The target is a PilZ domain-containing protein from Sphingomonas.

Target sequence: MPDQAMAIQETRSEPRDEVMHRTRATDGEGNGVKLVLVNVSPSGLMARCDRDPVAGDLLRVVLPIIGEVVAQVRWSLGGRIGCSFDSTIPLKAYYGMLTAMLRNS

Starting minibinder sequence: MKELLREALEGGASVDSILNFIDSVIDGGASLELMIDLFERAVAFYTDHGNFKDARKVVHRWARRKREVLAQ

Co-folded model of the target and the binder:
Amino acid sequence: MPDQAMAIQETRSEPRDEVMHRTRATDGEGNGVKLVLVNVSPSGLMARCDRDPVAGDLLRVVLPIIGEVVAQVRWSLGGRIGCSFDSTIPLKAYYGMLTAMLRNS
Amino acid sequence: MKELLREALEGGASVDSILNFIDSVIDGGASLELMIDLFERAVAFYTDHGNFKDARKVVHRWARRKREVLAQ
Repeated sequence: MPDQAMAIQETRSEPRDEVMHRTRATDGEGNGVKLVLVNVSPSGLMARCDRDPVAGDLLRVVLPIIGEVVAQVRWSLGGRIGCSFDSTIPLKAYYGMLTAMLRNS
Repeated sequence: MKELLREALEGGASVDSILNFIDSVIDGGASLELMIDLFERAVAFYTDHGNFKDARKVVHRWARRKREVLAQ
């Protein structure tokens, strides 16, 4: 059997959508964080971030249509962060969010 | 243009045909407002019908065309 960890590294999966959407988040201490979302998916996002959070940190991120979501930082590097949401955004709401992001930028 | 798009979507035109139509309208000098409206209508049609694969193709083209138009 191949190593399960190596199989998990594949980039299968969930498609990511390119965006450019400025928003704010709040960290676990209540501090404001400025984000520029650069791609999103129903389960996560990548953003430029004006702070240096570390993997494991939680952010409450404001998303159009959806409202505030909890995202966990998975990696932080070079002023960018990758986050996963605590629950997957349903696809109908997700595409509503995307159109709002594209309309407003 | 909106009526032609609606007729094509309801008539079952492929997503590629829909995108070619929208591209031709943009290439013909459509306003930013018209471009947004056409892309929004296509995304809404596909999401309302549970066709998220095609909705995604429209969103990808929208993002690209918007960058191109704004760079001019």

All structures and outcomes here come from computational predictions of the binding interface, and none has been measured.

Would the binder mutant F52Y/K66T bind the target more weakly than the starting design, or more strongly?

Result: Far more weakly, by prediction. In the starting design, binder Phe52 on helix 4 rests against target Leu91, Lys92 and Tyr95, while binder Lys66, farther along that helix, hydrogen bonds to the backbone of target Leu102 and Ser105. The mutant cannot be placed reliably on the target, so its contacts are unknown. Threonine may be too short to reach that backbone, but the two replacements cannot be judged separately. The starting design remains the reference, meaning the best design so far, on which each new mutant is built.

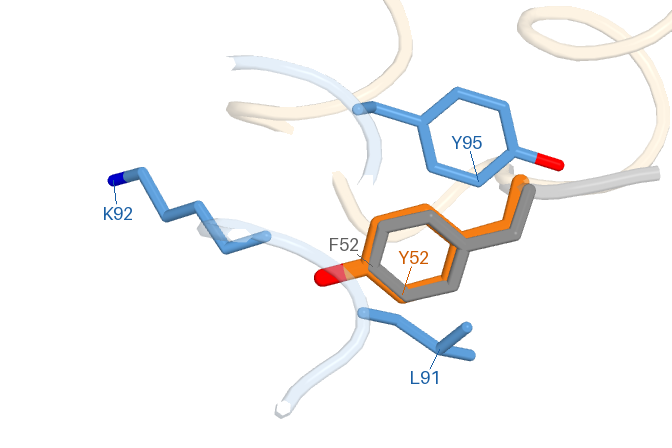
F52Y beside target Leu91, Lys92 and Tyr95, with the old side chain in gray, the new one in orange and target residues in blue. Throughout, dashed lines are the polar contacts of just the one model drawn; a bond that most other predictions lack is treated as absent in the text.

If M35L were the only difference from the reference, would binding remain the same?

Result: No, it is predicted to decrease. Neither methionine nor leucine at binder position 35, in helix 3, keeps a consistent contact with the target, so the contacts do not explain the loss. Met35 stays.

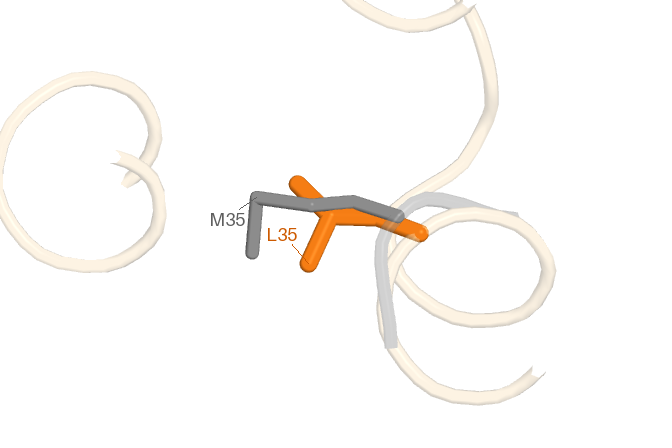
M35L, with no target residue near enough to be drawn.

Does V43L make this a better or a worse binder?

Result: Neither; predicted binding stays comparable. Binder Val43 in helix 3 only grazes target Tyr95 and Thr99. The longer leucine settles against Thr99, and binder Thr47 gains contact with target Lys92. This added packing brings no evident benefit, and the reference is unchanged.

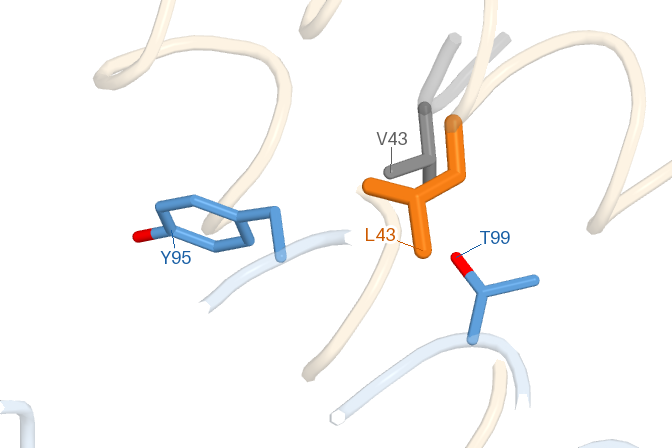
V43L with target Tyr95 and Thr99.

Does the E7K/V43I mutant lose affinity for the target?

Result: Yes, predicted affinity falls. Binder position 7 in helix 1 makes no lasting target contact with either charge, and isoleucine at 43 skims target Tyr95 and Thr99 much as valine does. Binder Trp62 even gains packing against target Arg103. These contacts leave the decline unexplained, and neither replacement is kept.

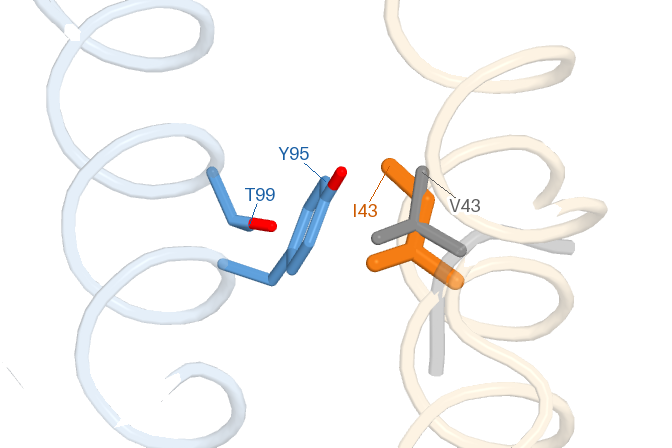
V43I with target Tyr95 and Thr99.

Would the V43S mutant bind more weakly than the reference, or more strongly?

Result: More strongly, the prediction says. Serine turns the glancing contact at binder position 43 into a hydrogen bond with target Thr99, suggesting that a small hydroxyl group suits this polar neighbor better than a hydrocarbon does. Elsewhere, binder Thr47 gains packing with target Lys92 and binder Trp62 with target Arg103, while binder Val59 loses it with target Tyr95. V43S is carried forward in the new reference.

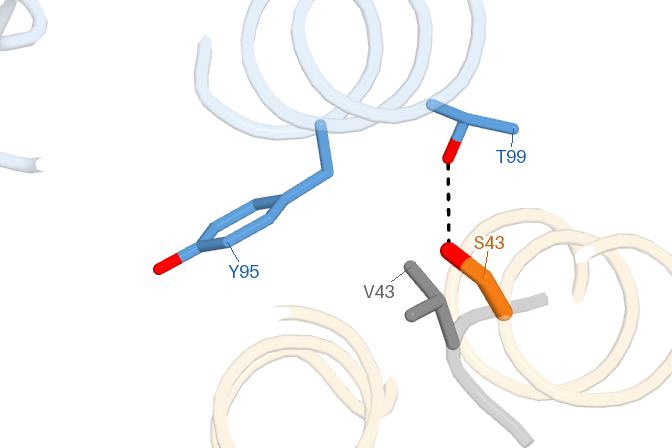
V43S with target Tyr95 and Thr99.

If T47V/F52M were all that differed from the reference, would binding remain the same?

Result: No, it is expected to decrease sharply. Binder Thr47 in helix 3 lies against target Lys92 and Tyr95, both of which binder Phe52 also touches, along with target Leu91. Valine swaps threonine's hydroxyl for a methyl, and methionine puts a flexible chain in place of a rigid ring. No dependable bound arrangement emerges. Loss of the ring is a plausible cause, though the pair does not isolate it. Both replacements are dropped.

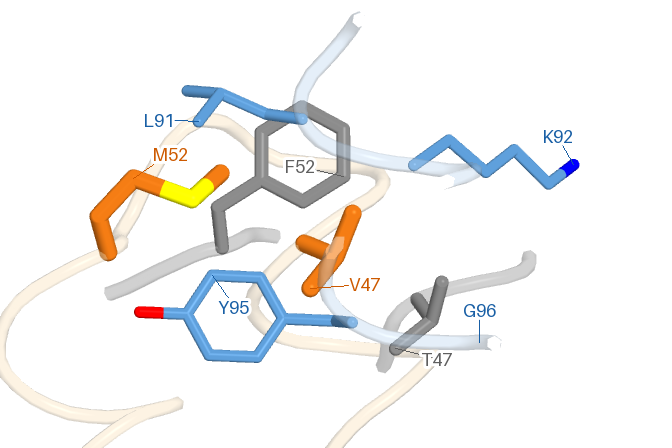
T47V/F52M with target Leu91, Lys92, Tyr95 and Gly96.

Does I36V/R56M turn the reference into a better or a worse binder?

Result: A far worse binder, as modelled. In the reference, binder Ile36 in helix 3 leans on target Arg103. Binder Arg56 in helix 4 lies against target Pro15 and Tyr95 and forms a salt bridge with target Asp17. How the mutant would sit on the target is uncertain. Uncharged methionine cannot make that salt bridge, which may be the problem, but the shorter valine could also contribute. The reference stands.

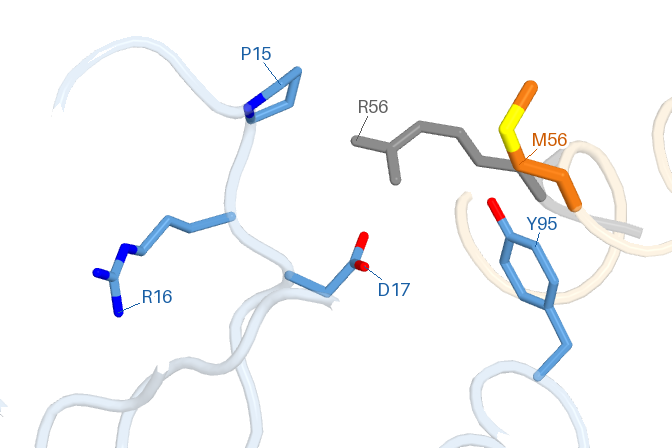
R56M with target Pro15, Arg16, Asp17 and Tyr95.

Does the I36D/A55V mutant lose affinity for the target?

Result: No, it gains predicted affinity. Binder Asp36 still lies against target Arg103, and the neighboring binder Asp37 now forms a salt bridge with that arginine. On helix 4, binder Val55 meets target Tyr95 as alanine did, but with more nonpolar surface. Binder Glu40 gains packing with target Thr99 and binder Asp48 a backbone hydrogen bond with target Lys92, while binder Lys66 loses its bond to target Ser105. More negative charge around the arginine, fuller packing on the tyrosine, or both could explain the gain. Both replacements enter the reference.

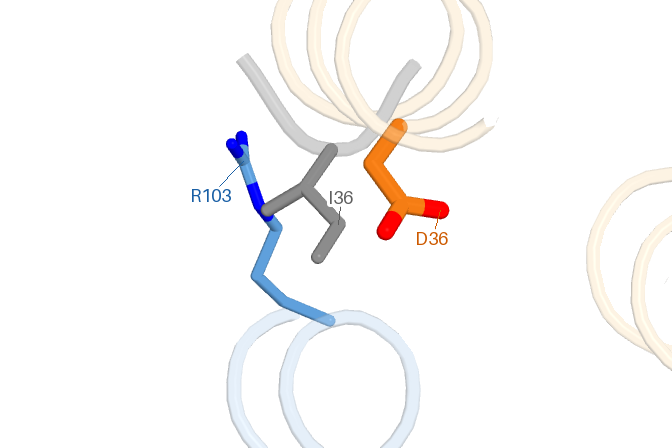
I36D with target Arg103.

Would the A63L mutant bind more weakly than the reference, or more strongly?

Result: Much more weakly, by prediction. Binder Ala63 in helix 4 only brushes target Leu102. Leucine makes fuller contact there, and binder Arg67 gains a salt bridge with target Glu18, so the contacts alone do not account for the drop. One possibility is that the space suits only a small side chain. Ala63 is retained.

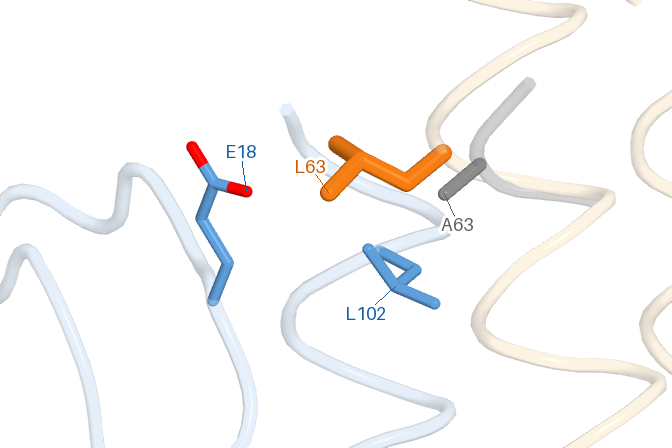
A63L with target Glu18 and Leu102.

If E33Q/F52Y were the only change to the reference, would binding remain the same?

Result: Yes, it is predicted to remain about the same. Binder position 33 in helix 3 stays at the fringe of target Arg103, and binder Tyr52 covers target Leu91, Lys92 and Tyr95 as phenylalanine does. The backbone hydrogen bond between binder Asp48 and target Lys92 is lost. Tyrosine appears tolerable here, which casts suspicion on K66T in the earlier F52Y/K66T mutant, although that had a different background. Neither replacement is adopted.

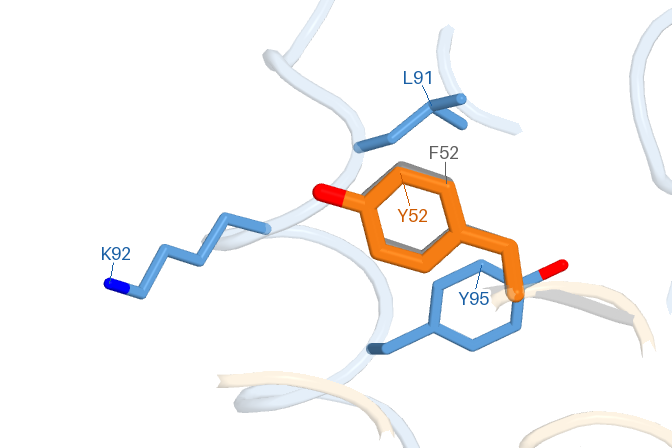
F52Y with target Leu91, Lys92 and Tyr95.

Is the binder better or worse with R56Y?

Result: Far worse, as computed. In the reference, binder Arg56 lies against target Pro15 and Tyr95, hydrogen bonds to that tyrosine and pairs with target Asp17. Binder Tyr56 keeps only the proline contact. Binder Thr47 also parts from target Tyr95, and binder Asp48 loses its backbone bond with target Lys92. A neutral ring apparently cannot link the target's loop and helix as the long, charged arginine does. Arg56 stays.

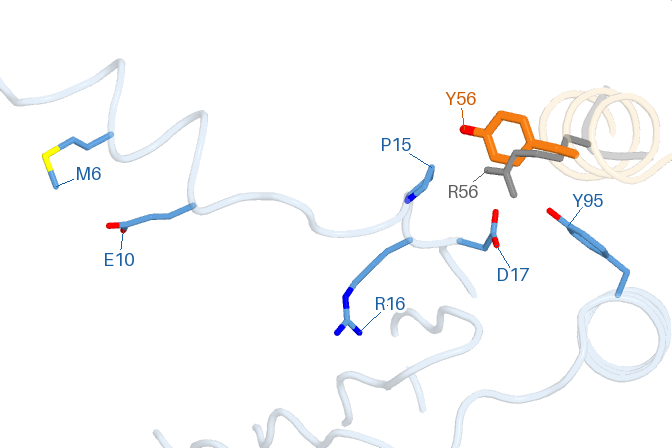
R56Y with target residues including Pro15, Arg16, Asp17 and Tyr95.

Does the T47S mutant lose affinity for the target?

Result: Yes, affinity is predicted to be lost. Binder Thr47 sits against target Lys92 and Tyr95, whereas serine hardly reaches Lys92. Binder Glu40 and Ser43 lose their respective packing and hydrogen bond with target Thr99, and the backbone bond between binder Asp48 and target Lys92 disappears. Serine retains the hydroxyl but lacks the methyl, so nonpolar bulk seems to be what matters here. The replacement is discarded.

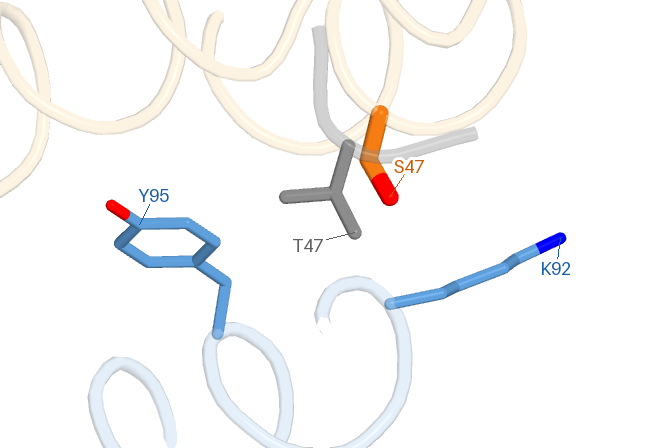
T47S with target Lys92 and Tyr95.

Would the R56K/H60K mutant bind more weakly than the reference, or more strongly?

Result: More weakly, in the prediction. Binder Lys56 still touches target Pro15 but lacks arginine's interactions with target Asp17 and Tyr95. One turn along helix 4, binder His60 has a faint contact with Asp17 that lysine does not sustain. Binder Arg67 gains a salt bridge with target Glu18. Positive charge alone seems insufficient at position 56, although H60K may share responsibility. Neither lysine is kept.

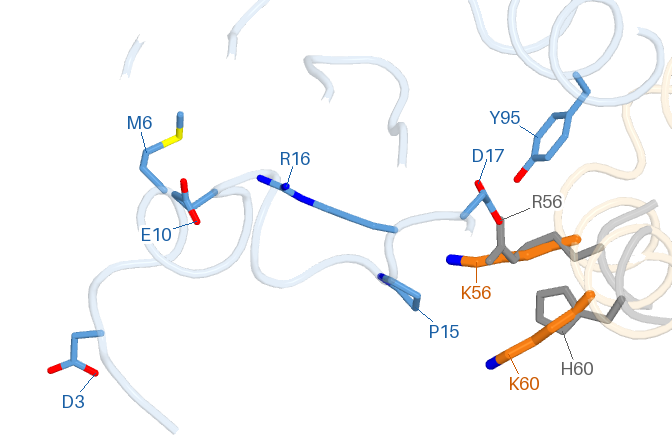
R56K/H60K with target residues including Pro15, Arg16, Asp17 and Tyr95.

If R56W were the only difference from the reference, would binding remain the same?

Result: No, predicted binding falls steeply. The mutant has no trustworthy placement on the target, so its contacts cannot be described. Tryptophan offers a broad surface but no charge for target Asp17, and it probably cannot follow arginine's path between target Pro15 and Tyr95. The reference is unchanged.

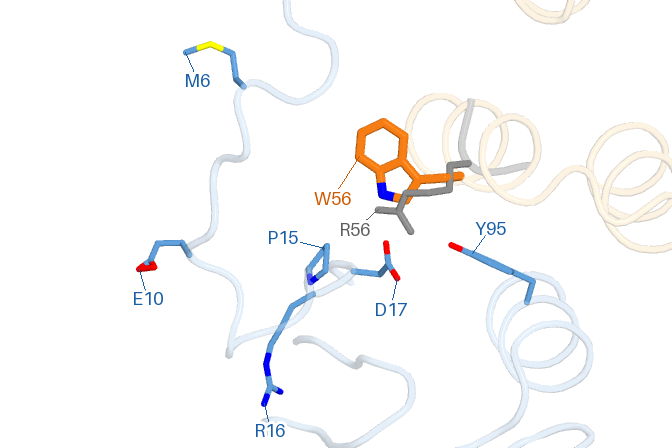
R56W with target residues including Pro15, Arg16, Asp17 and Tyr95.

Does T47I make this a better or a worse binder?

Result: A better binder, by prediction. Binder Ile47 meets the same target residues as threonine, Lys92 and Tyr95, with a larger, wholly nonpolar side chain. It plausibly fits the lysine's hydrocarbon stem and the tyrosine ring better, in keeping with the decline seen for serine. The gain comes even though binder Glu40 loses its packing and binder Ser43 its hydrogen bond with target Thr99. T47I joins the reference.

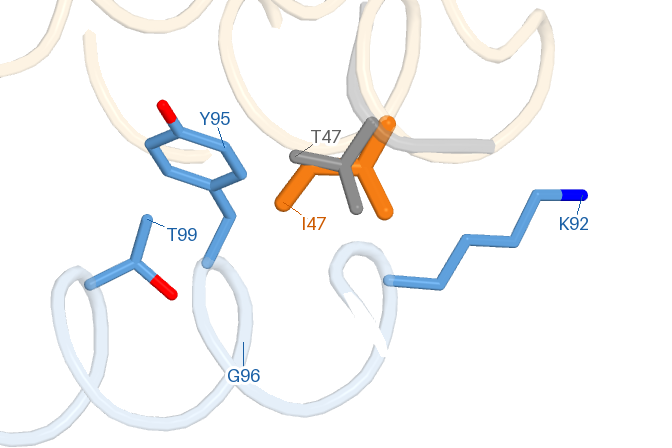
T47I with target Lys92, Tyr95, Gly96 and Thr99.

Does the K66Q mutant lose affinity for the target?

Result: Yes, a great deal of predicted affinity is lost. Binder Lys66 hydrogen bonds to the backbone of target Leu102 and Arg103, near the end of a target helix. Glutamine keeps only the bond to Leu102, and new packing between binder Val59 and target Leu98 does not compensate. The exposed carbonyls at a helix's C-terminal end attract positive charge, which may be why a neutral donor serves poorly. Lys66 stays.

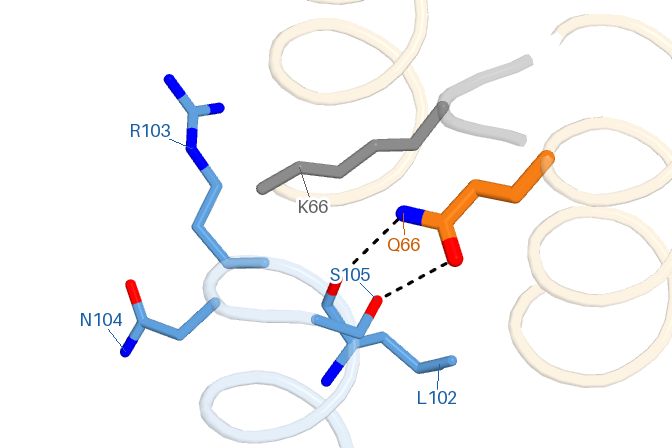
K66Q with target Leu102, Arg103, Asn104 and Ser105.

Would the G28E mutant bind more weakly than the reference, or more strongly?

Result: Probably neither; the predictions are roughly equal. Binder position 28 in helix 2 has no persistent target contact as glycine or as glutamate, so the added charge seems to have no partner there. The replacement is not carried forward.

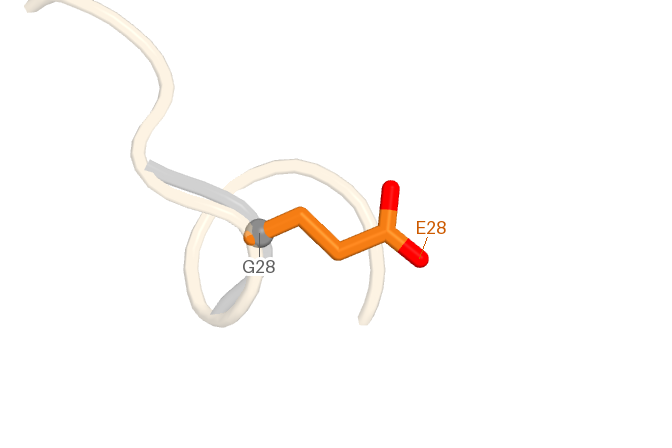
G28E, with the old binder laid onto the new pose and no target residue near enough to be drawn.

If S43G/F52M were all that differed from the reference, would binding remain the same?

Result: No, a large decrease is predicted. In the reference, binder Ser43 now only grazes target Thr99, while binder Phe52 still covers target Leu91, Lys92 and Tyr95. The mutant finds no convincing bound position. Both mutants containing F52M behave this way, hinting that the ring matters, but methionine is not tested alone and glycine could loosen helix 3. Both replacements are set aside.

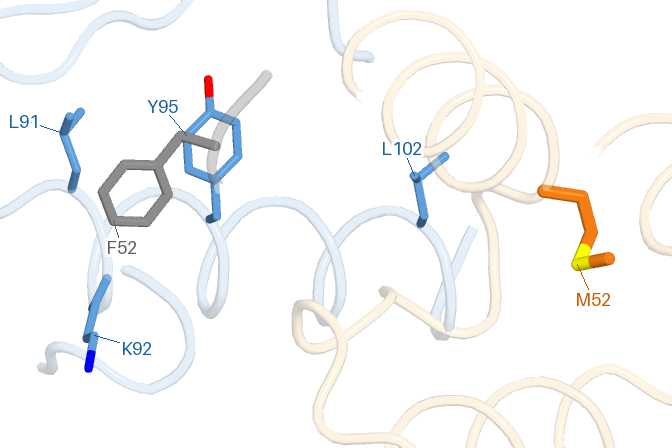
F52M, with the mutant laid onto the earlier design's pose, beside target Leu91, Lys92, Tyr95 and Leu102.

Is the binder better or worse with E33R?

Result: Neither; it stays comparable in the prediction. Binder Glu33 has only marginal contact with target Arg103, and the replacement brings a like charge close to that residue. Repulsion might be expected, but a flexible side chain at the rim can perhaps accommodate it. Glu33 is retained.

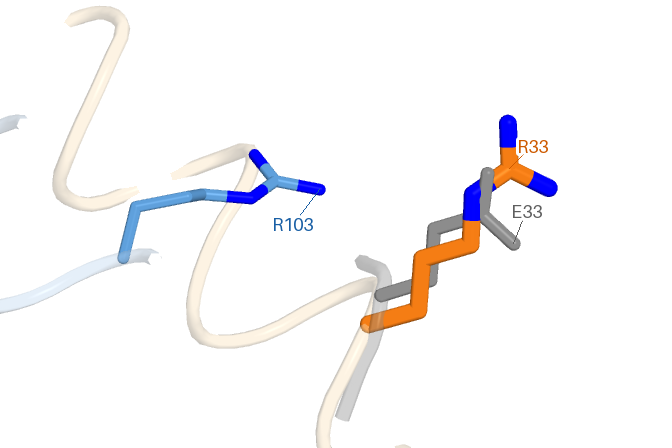
E33R with target Arg103.

The best design overall carries I36D/V43S/T47I/A55V. It is predicted to bind far better than the starting design, and its interface is modelled with confidence.

Final sequence: MKELLREALEGGASVDSILNFIDSVIDGGASLELMDDLFERASAFYIDHGNFKDVRKVVHRWARRKREVLAQ

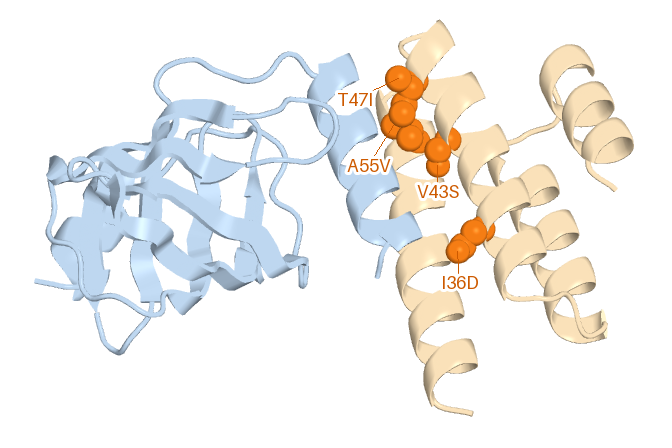
The whole final complex, with the target in pale blue, the binder in pale orange and the side chains that differ from the start as orange spheres.

The predictions favor a binder whose helices 3 and 4 lay nonpolar side chains along the target helix running from Leu91 to Arg103. Around target Lys92 and Tyr95, they favor isoleucine at binder position 47 and an aromatic ring, phenylalanine or tyrosine, at 52. Binder Val55 adds to this patch, though its benefit is not separated from that of Asp36. Binder Val59 and Trp62 continue the packing at target Leu102 but are never varied. Serine is the preferred residue tried at binder position 43, even though its hydrogen bond does not persist in the final design.

Around this core, the predictions favor well-placed charges: binder Arg56 to join target Pro15, Asp17 and Tyr95, with binder His60 also bonding to Asp17; binder Lys66 to meet the backbone at the end of the target helix; and acidic binder residues at 36, 37 and 40 around target Arg103. They disfavor replacing binder Arg56, neutralizing Lys66, shrinking position 47, and putting leucine at 63 or 35, and they cast doubt on methionine at 52. An added contact does not by itself mean better predicted binding.